# Interface variants of a nanobody against a DUF1540 protein

The starting design was a 124-residue nanobody that sat against the loops of a DUF1540 domain-containing protein from Fusobacteriaceae, using all three complementarity-determining regions (CDRs) and part of its framework. All structures and outcomes described here were computed predictions, untested by experiment.

Target sequence: MKMSQVLDCDAVNCIYNKDKKCHTLAVNIGDKEPLCDTFMTGASKGGFDDVIGGVGSCKVSECSFNKSYECMSTGVHMSIVGDHVDCKTYHKK

Starting nanobody sequence: EVQLVESGGRLVRTGGSLRLSCAASGFIDSIDAVGWFRQAPGKEREVVAAINVKIGKSWHADFVKGRFTISRDNAKNTVYLQMNSLKPEDTAVYYCAAQLSKYSVPSDSPPVYWGQGTQVTVSS

In silico complex, binder last:
């Protein structure tokens, strides 16, 4: 079983972000935009330095890459928009 | 708060099998993902496998592909690492770690919790 990887994320204020890479075990993509539900800000960095996270789940059924809450893309790009982080790989069916 | 307890580590011979358990307690509804890591003496800790505990999607590091399998039992709030065809190079302390969802815990809670580890020793 293989997760679609977060190829880059420009949300440098996320506690999981180091050098535009996502250092989670997995991210969850929810509701419209589509939104990264895992995004979190804080005083210091956290996460798993030796791991690059993938899409663990995605609730956006309108995305052509979504199959049963899984992302079938070869990788995703995430970007900060205002105070949210969005999946920019989203493609409407 | 989340507490993680690893168990199942022991001495086994080359070619043997073990199943490690990572039992979670506390704010367990807040756990999004669990990973297994290992650290051999004098080496950096490395990820072995991870699983999204909500939908069961997982991945494994290339160096364990085909030998180790991560799985979950949500009724028991436990994540397993089935280790087959063990080699001396697999000797390490194995740790589980949980990544939490911000929506399920107070905003000042740590986003990550670690267990204390369980020793696996594979003899020649």
């Amino acid at each position: 079983m293989k997760m679609s990887q977060v190829l880059d994320c420009d949300a440098v204020n996320c506690i999981y972000n180091k050098d535009k890479k996502c250092h989670t075990l997995a991210v969850n993509i929810g509701d419209k935009e589509p939104l990264c539900d895992t995004f979190m800000t804080g005083a210091s960095k956290g996460g798993f330095d030796d791991v690059i996270g993938g899409v663990g789940s995605c609730k956006v059924s309108e995305c052509s890459f979504n199959k049963s809450y899984e992302c079938m893309s070869t990788g995703v790009h995430m970007s900060i928009v205002g105070d949210h982080v969005d999946c920019k790989t989203y493609h409407k069916k | 708060e989340v507490q993680l307890v690893e168990s199942g580590g022991r001495l086994v011979r080359t070619g043997g099998s073990l199943r490690l358990s990572c039992a979670a307690s506390g704010f367990i509804d807040s756990i999004d993902a669990v990973g297994w890591f290992r650290q051999a003496p004098g080496k950096e800790r490395e990820v072995v496998a991870a699983i999204n505990v909500k939908i069961g999607k997982s991945w494994h590091a290339d160096f364990v592909k085909g030998r180790f399998t991560i799985s979950r039992d949500n009724a028991k709030n436990t994540v397993y690492l089935q280790m087959n065809s063990l080699k001396p190079e697999d000797t390490a302390v194995y740790y589980c770690a949980a990544q939490l969802s911000k929506y399920s815990v107070p905003s000042d809670s740590p986003p990550v919790y670690w267990g204390q580890g369980t020793q696996v020793t594979v003899s020649s």

Residues are numbered sequentially along each chain, without an antibody numbering scheme. The nanobody gathered Ala33, Phe37, Ala50 and Gln99 around target Leu25, while its Phe37, Ala97, Gln99, Val112 and Trp114 met target Phe48. Binder Gln99 also hydrogen-bonded to the backbone of target Leu25 and Ala26, and CDR2 extended toward the target's N-terminus. Each mutant was compared with its parent, the best design at that point.

## 1. S58G+W59L

In CDR2, Ser58 grazed the target's first three residues, and Trp59 rested against target Met3 and Val51. Between S58G+W59L and the parent, predicted binding was a tie, and the parent was kept. Gly58 stayed peripheral, Leu59 met target Lys2, and binder Tyr103 lost its hydrogen bond to target Asp37. The large indole ring therefore seemed dispensable in this setting.

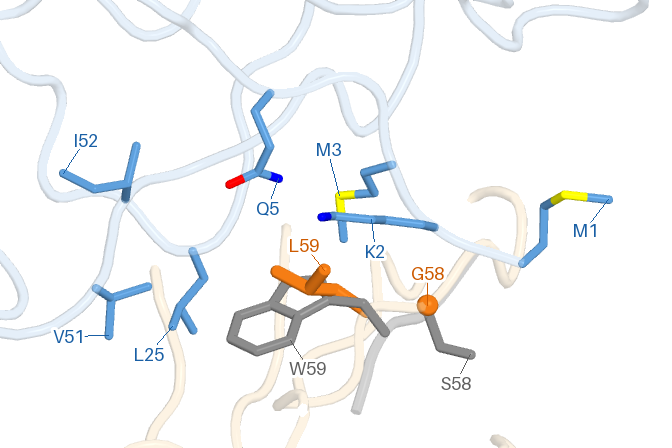
S58G+W59L near target Lys2, Met3 and Val51, with old side chains in gray, new ones in orange and target residues in blue. Dashes in these pictures mark polar contacts in a single prediction; the discussion ignores those that don't recur across predictions.

## 2. G35I+S58Y

Gly35 of CDR1 lay just within reach of target Leu25, as binder Ser58 did of the target's N-terminus. When G35I+S58Y was evaluated for binding, the prediction was strongly unfavorable, and the pair was dropped. The mutant could not be placed reliably on the target. A branched side chain at position 35 may have crowded target Leu25, although the two edits were not separated here.

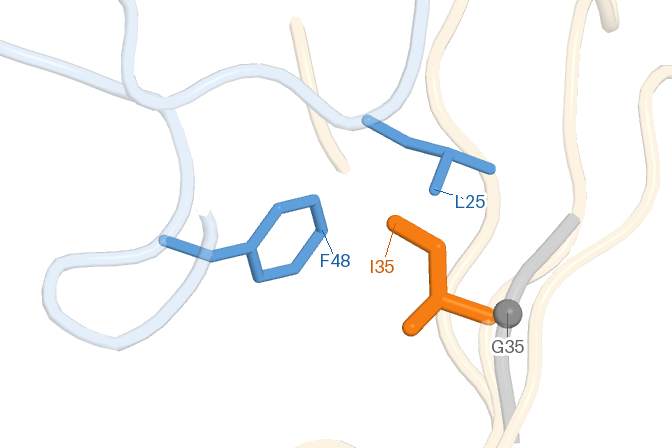
G35I beside target Leu25 and Phe48.

## 3. G35Y+K102G

Binder Gly35, beside target Leu25, was changed together with Lys102 of CDR3, which touched target Phe39 and Met40 and hydrogen-bonded to the Phe39 backbone. The effect of G35Y+K102G was to lower predicted affinity sharply, so the parent stood. No dependable complex emerged. Crowding by the tyrosine ring, loss of the lysine's contacts and a more flexible CDR3 were all possible causes.

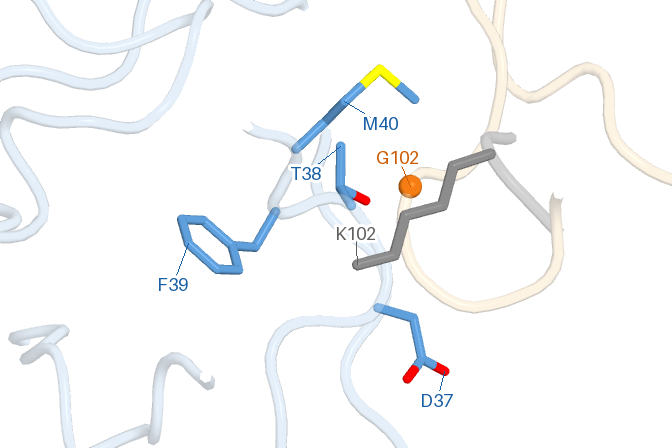
K102G with target Asp37, Thr38, Phe39 and Met40.

## 4. S58P

Proline replaced binder Ser58, which skimmed target Met1, Lys2 and Met3. With S58P made, the nanobody was expected to bind about equally well, and the edit was not retained. Pro58 kept only a glancing contact with target Met3. Apparently the interface did not need the serine hydroxyl and could tolerate a more constrained backbone here.

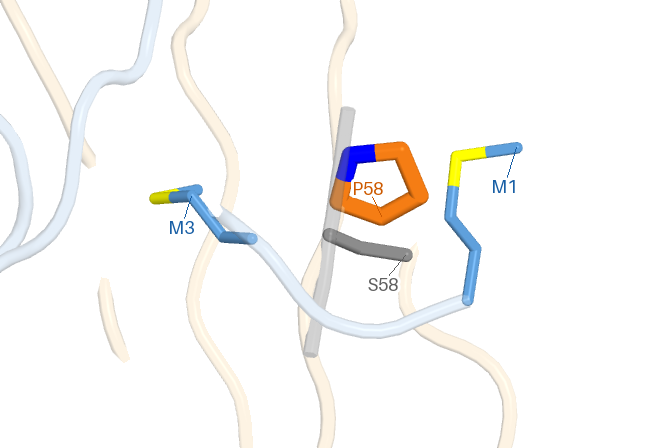
S58P next to target Met1 and Met3.

## 5. P111M

Pro111 of CDR3 lay against target Ile15 and Tyr16. Following P111M, modelled binding was essentially unaltered, and proline was kept. Met111 still reached target Ile15 but exchanged Tyr16 for Met40, which suggested that one nonpolar contact had been traded for another of similar value.

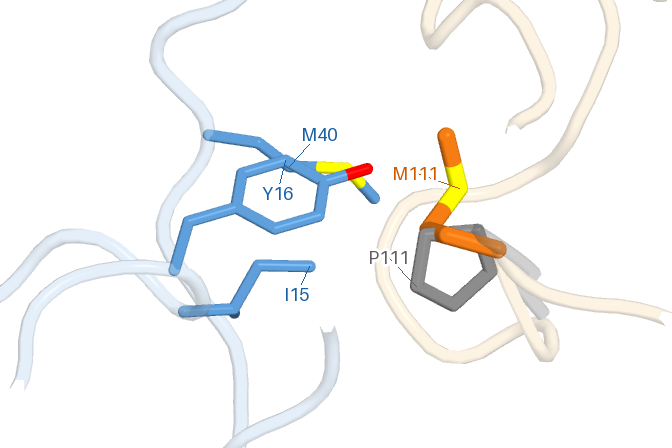
P111M among target Ile15, Tyr16 and Met40.

## 6. D32N+G35S

Both edits fell in CDR1, where Asp32 hydrogen-bonded to target Asn28 and Gly35 bordered target Leu25. In predicted binding, the parent held a large advantage over D32N+G35S and was retained. The mutant's placement was too uncertain for its contacts to be read. Since asparagine can still form hydrogen bonds, even serine may have been too large at position 35, though the lost charge at 32 could also have mattered.

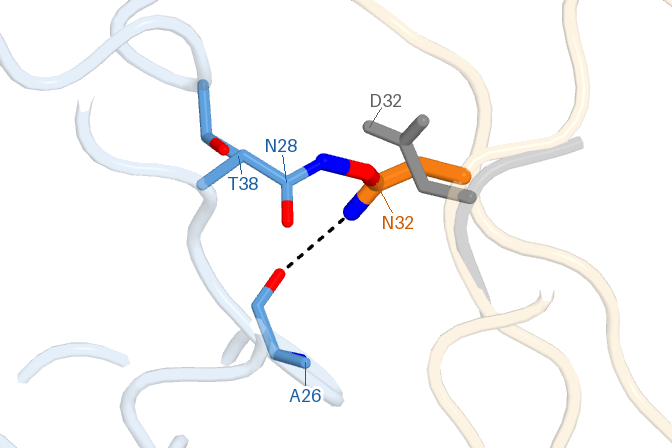
D32N near target Ala26, Asn28 and Thr38.

## 7. S58T

Threonine added a methyl group to binder Ser58, at the fringe of the target's N-terminus. The computed effect of S58T on binding was neutral, leaving the parent in place. Thr58 only brushed target Met1 and Lys2, so the extra carbon probably buried little surface.

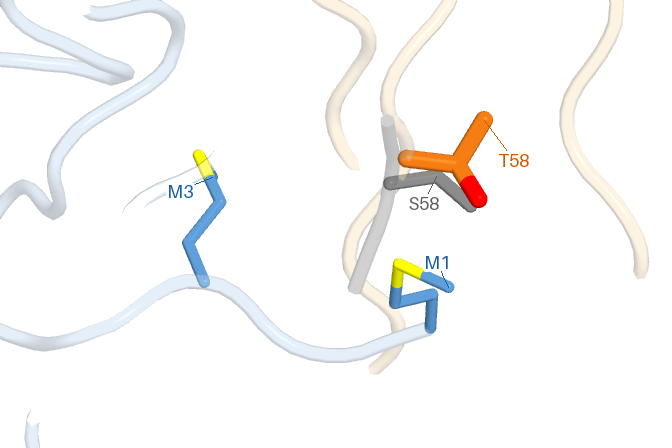
S58T alongside target Met1 and Met3.

## 8. A33E+A97L

Ala33 of CDR1 contacted target Leu25, and Ala97 of CDR3 contacted target Phe48. A33E+A97L greatly lowered predicted affinity and was discarded. No trustworthy binding mode was obtained. Glutamate may have forced a charge against a nonpolar side chain, and leucine may have overfilled the space beside the aromatic ring, but neither edit could be blamed individually.

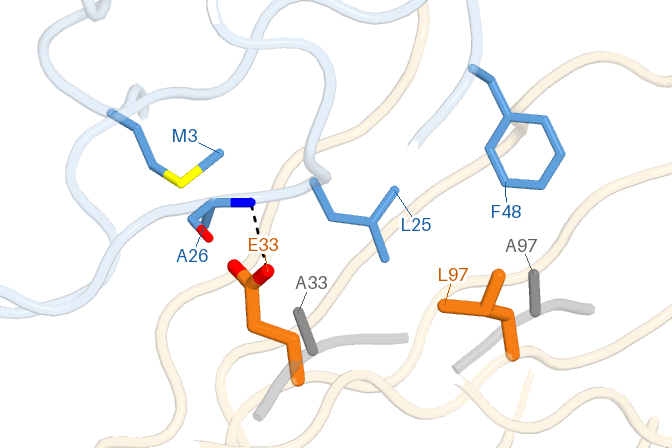
A33E+A97L with target Leu25 and Phe48.

## 9. K57R+S58T

Lys57 of CDR2 lay along target Met3 and Glu70, next to the loosely engaged binder Ser58. Given K57R+S58T, the nanobody was predicted to bind about as well as before, and neither edit was kept. Arg57 formed a salt bridge with target Glu70 but left Met3, while Thr58 remained marginal. The cost of desolvating the charges, together with the lost contact, may have cancelled any benefit.

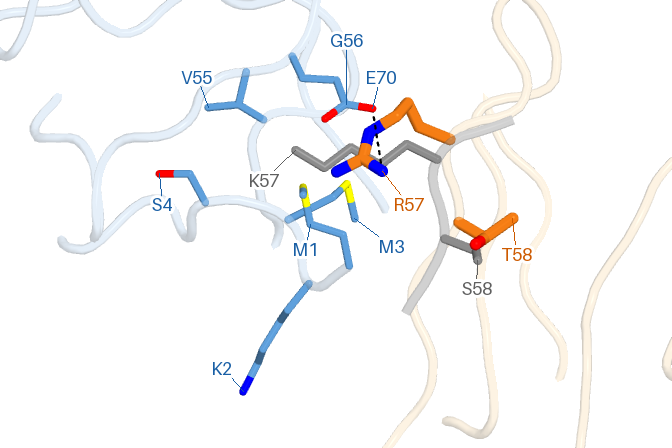
K57R+S58T near target Met1, Met3 and Glu70.

## 10. K57Y+S58Y

Tyrosines replaced binder Lys57, which met target Met3 and Glu70, and its peripheral neighbor Ser58. After K57Y+S58Y, predicted binding was much the same, and the parent remained. Tyr57 preserved both contacts and hydrogen-bonded to the backbone of target Ser68, Tyr58 leaned on target Met1, and binder Val47 reached target Asp50. The contacts did not explain why no gain followed. Tolerance of Tyr58 did, however, point to G35I as the likelier cause of the loss in mutant 2.

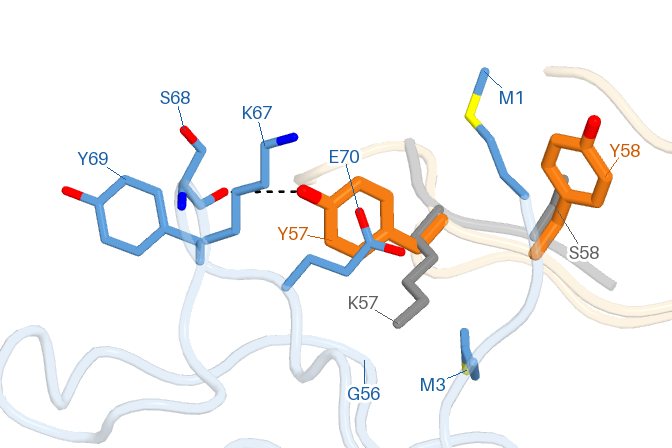
K57Y+S58Y with target Met1, Met3, Ser68 and Glu70.

## 11. D32L

Leucine replaced binder Asp32, a hydrogen-bond partner of target Asn28. D32L and the parent were about level in predicted binding, so aspartate stayed. Leu32 rested against target Asn28, while binder Asn52 lost its hydrogen bond to that residue and binder Lys102 lost its packing against target Phe39. The charge at 32 thus appeared unnecessary, shifting suspicion in mutant 6 toward G35S.

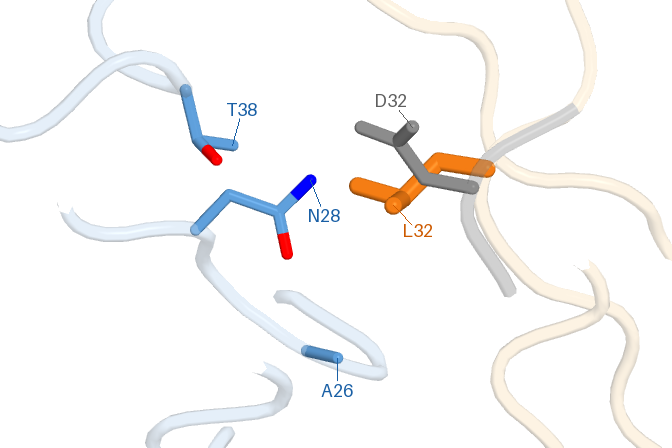
D32L beside target Ala26, Asn28 and Thr38.

## 12. N52M+Y103R

Asn52 of CDR2 hydrogen-bonded to target Asn28 and touched Gly56, while Tyr103 of CDR3 lay against target Asp37 and hydrogen-bonded to it. The binding prediction for N52M+Y103R was favorable, and this mutant became the parent.

Met52 settled against target Ala26 and Gly56, whereas Arg103 only skirted target Met40 and Thr41. Both hydrogen bonds disappeared, as did the packing of binder Lys102 against target Phe39. Nonpolar burial by methionine plausibly outweighed these losses, but its contribution was not isolated from that of arginine.

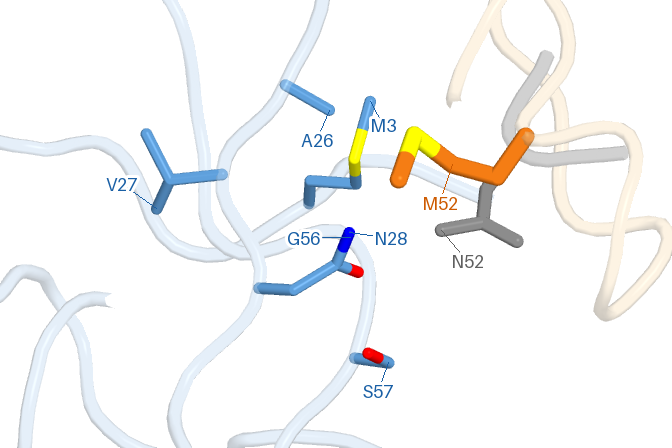
N52M among target Ala26, Asn28 and Gly56.

## 13. A33G

This edit removed the methyl group with which binder Ala33 touched target Leu25. A33G left predicted affinity roughly unchanged and was not carried forward. Gly33 made only faint contact with the leucine, and binder Met52 no longer rested on target Gly56. Neither contact seemed essential.

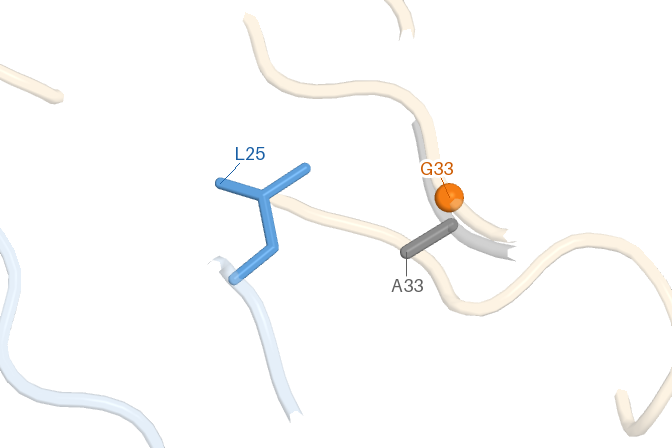
A33G next to target Leu25.

## 14. K57H+V112I

In the current parent, binder Lys57 touched target Gly56 and hydrogen-bonded to its backbone, and Val112 of CDR3 adjoined target Phe48. With K57H+V112I made, the nanobody was expected to bind better, and both edits were adopted.

His57 kept the hydrogen bond and lay against target Tyr69 and Glu70, while Ile112 remained on target Phe48. Binder Ile55 gained contact with target Tyr69, binder Pro111 exchanged target Gly46 for Met40, and the backbone of binder Leu100 lost a hydrogen bond to target Tyr16. The gain could have come from histidine combining polar and ring contacts, from isoleucine covering the phenylalanine more fully, or from both.

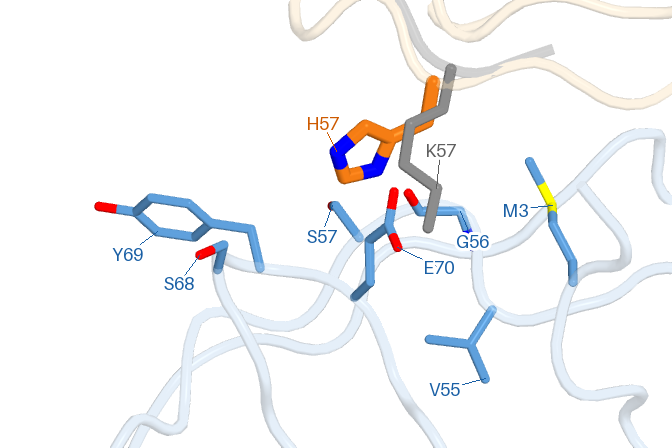
K57H with target Gly56, Tyr69 and Glu70.

## 15. G35N+S101D

Binder Gly35 and Ser101 made only slight contact with target Leu25 and Met40, respectively. Following G35N+S101D, predicted binding was severely reduced, and the parent was kept. The complex could not be modelled with confidence. The new charge in CDR3 may have contributed, but every mutant replacing Gly35 had fared similarly, suggesting that there was no room for a side chain there.

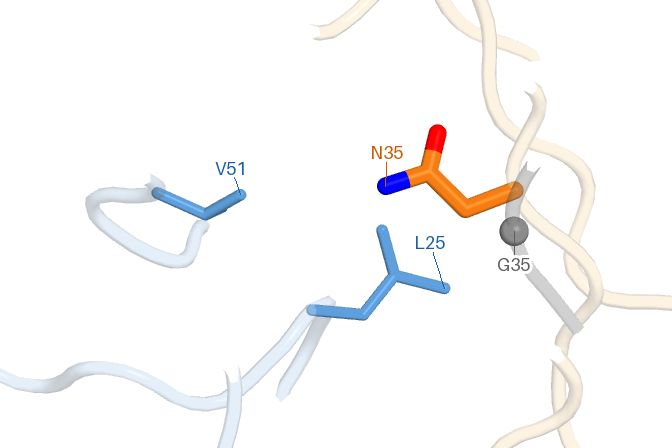
G35N near target Leu25 and Val51.

## 16. Q99E+I112D

In CDR3, Gln99 contacted target Thr24 and Leu25 and hydrogen-bonded to the backbone of Leu25 and Ala26, while Ile112 covered target Phe48. Against Q99E+I112D, the predicted advantage lay heavily with the parent, which was retained.

Glu99 lost the bond to target Ala26, and binder Ile55 parted from target Tyr69. Asp112 stayed beside target Phe48 and gained a hydrogen bond to the Gly47 backbone. Burying carboxylates was probably costly, and charged glutamate cannot donate a hydrogen bond as glutamine does, although each edit's share remained unknown.

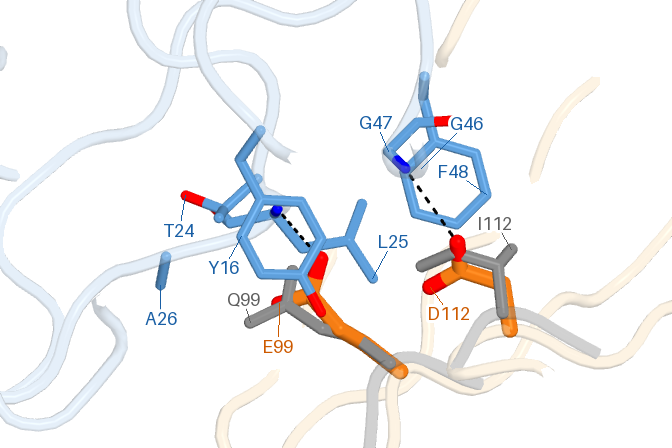
Q99E+I112D with target Leu25, Ala26, Gly47 and Phe48.

## 17. A50I

Ala50 of CDR2 presented its methyl group to target Leu25. On evaluation, A50I was predicted to favor binding, and it was kept. Ile50 held that contact and also reached target Met1 and Met3. Binder Trp59 gained target Gly56 but gave up its contact with Val51 and a hydrogen bond to the Leu25 backbone. This single edit accounted for the improvement, most likely by filling nonpolar space that alanine had left open.

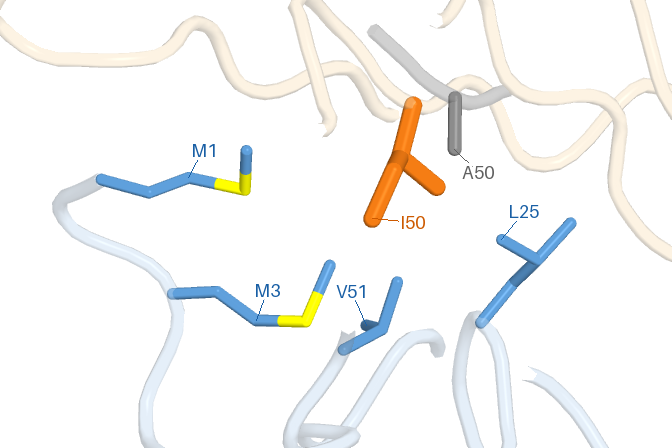
A50I among target Met1, Met3, Leu25 and Val51.

## The final design and the target's preferences

The best design overall was mutant 17, carrying A50I+N52M+K57H+Y103R+V112I. It was predicted to bind far better than the starting design, and its interface was modelled with confidence.

Final nanobody sequence: EVQLVESGGRLVRTGGSLRLSCAASGFIDSIDAVGWFRQAPGKEREVVAIIMVKIGHSWHADFVKGRFTISRDNAKNTVYLQMNSLKPEDTAVYYCAAQLSKRSVPSDSPPIYWGQGTQVTVSS

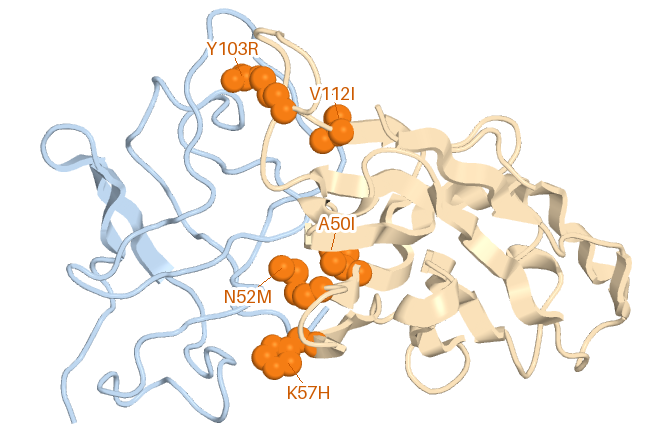
The final complex, with the target in pale blue, the binder in pale orange and side chains that differ from the start as orange spheres.

The predictions favored close nonpolar packing around target Leu25 and Phe48, supplied by binder Phe37, Ile50, Ala97, Ile112 and Trp114. The clearest preference was for isoleucine over alanine at position 50. Binder Met52 with Arg103, and His57 with Ile112, were supported only as pairs. In the final model, binder His57, Gln99 and Arg103 hydrogen-bonded to the target's backbone, and framework Arg45 formed a salt bridge with target Asp50.

Binder positions 32, 58, 59 and 111 tolerated changes without predicted benefit, and a mutant adding a salt bridge to target Glu70 also gained nothing. Although the large losses all came from paired edits, the predictions favored keeping glycine at 35, small residues at 33 and 97, a neutral amide at 99 and an aliphatic side chain at 112, and avoiding new negative charges directly against target Leu25 and Phe48.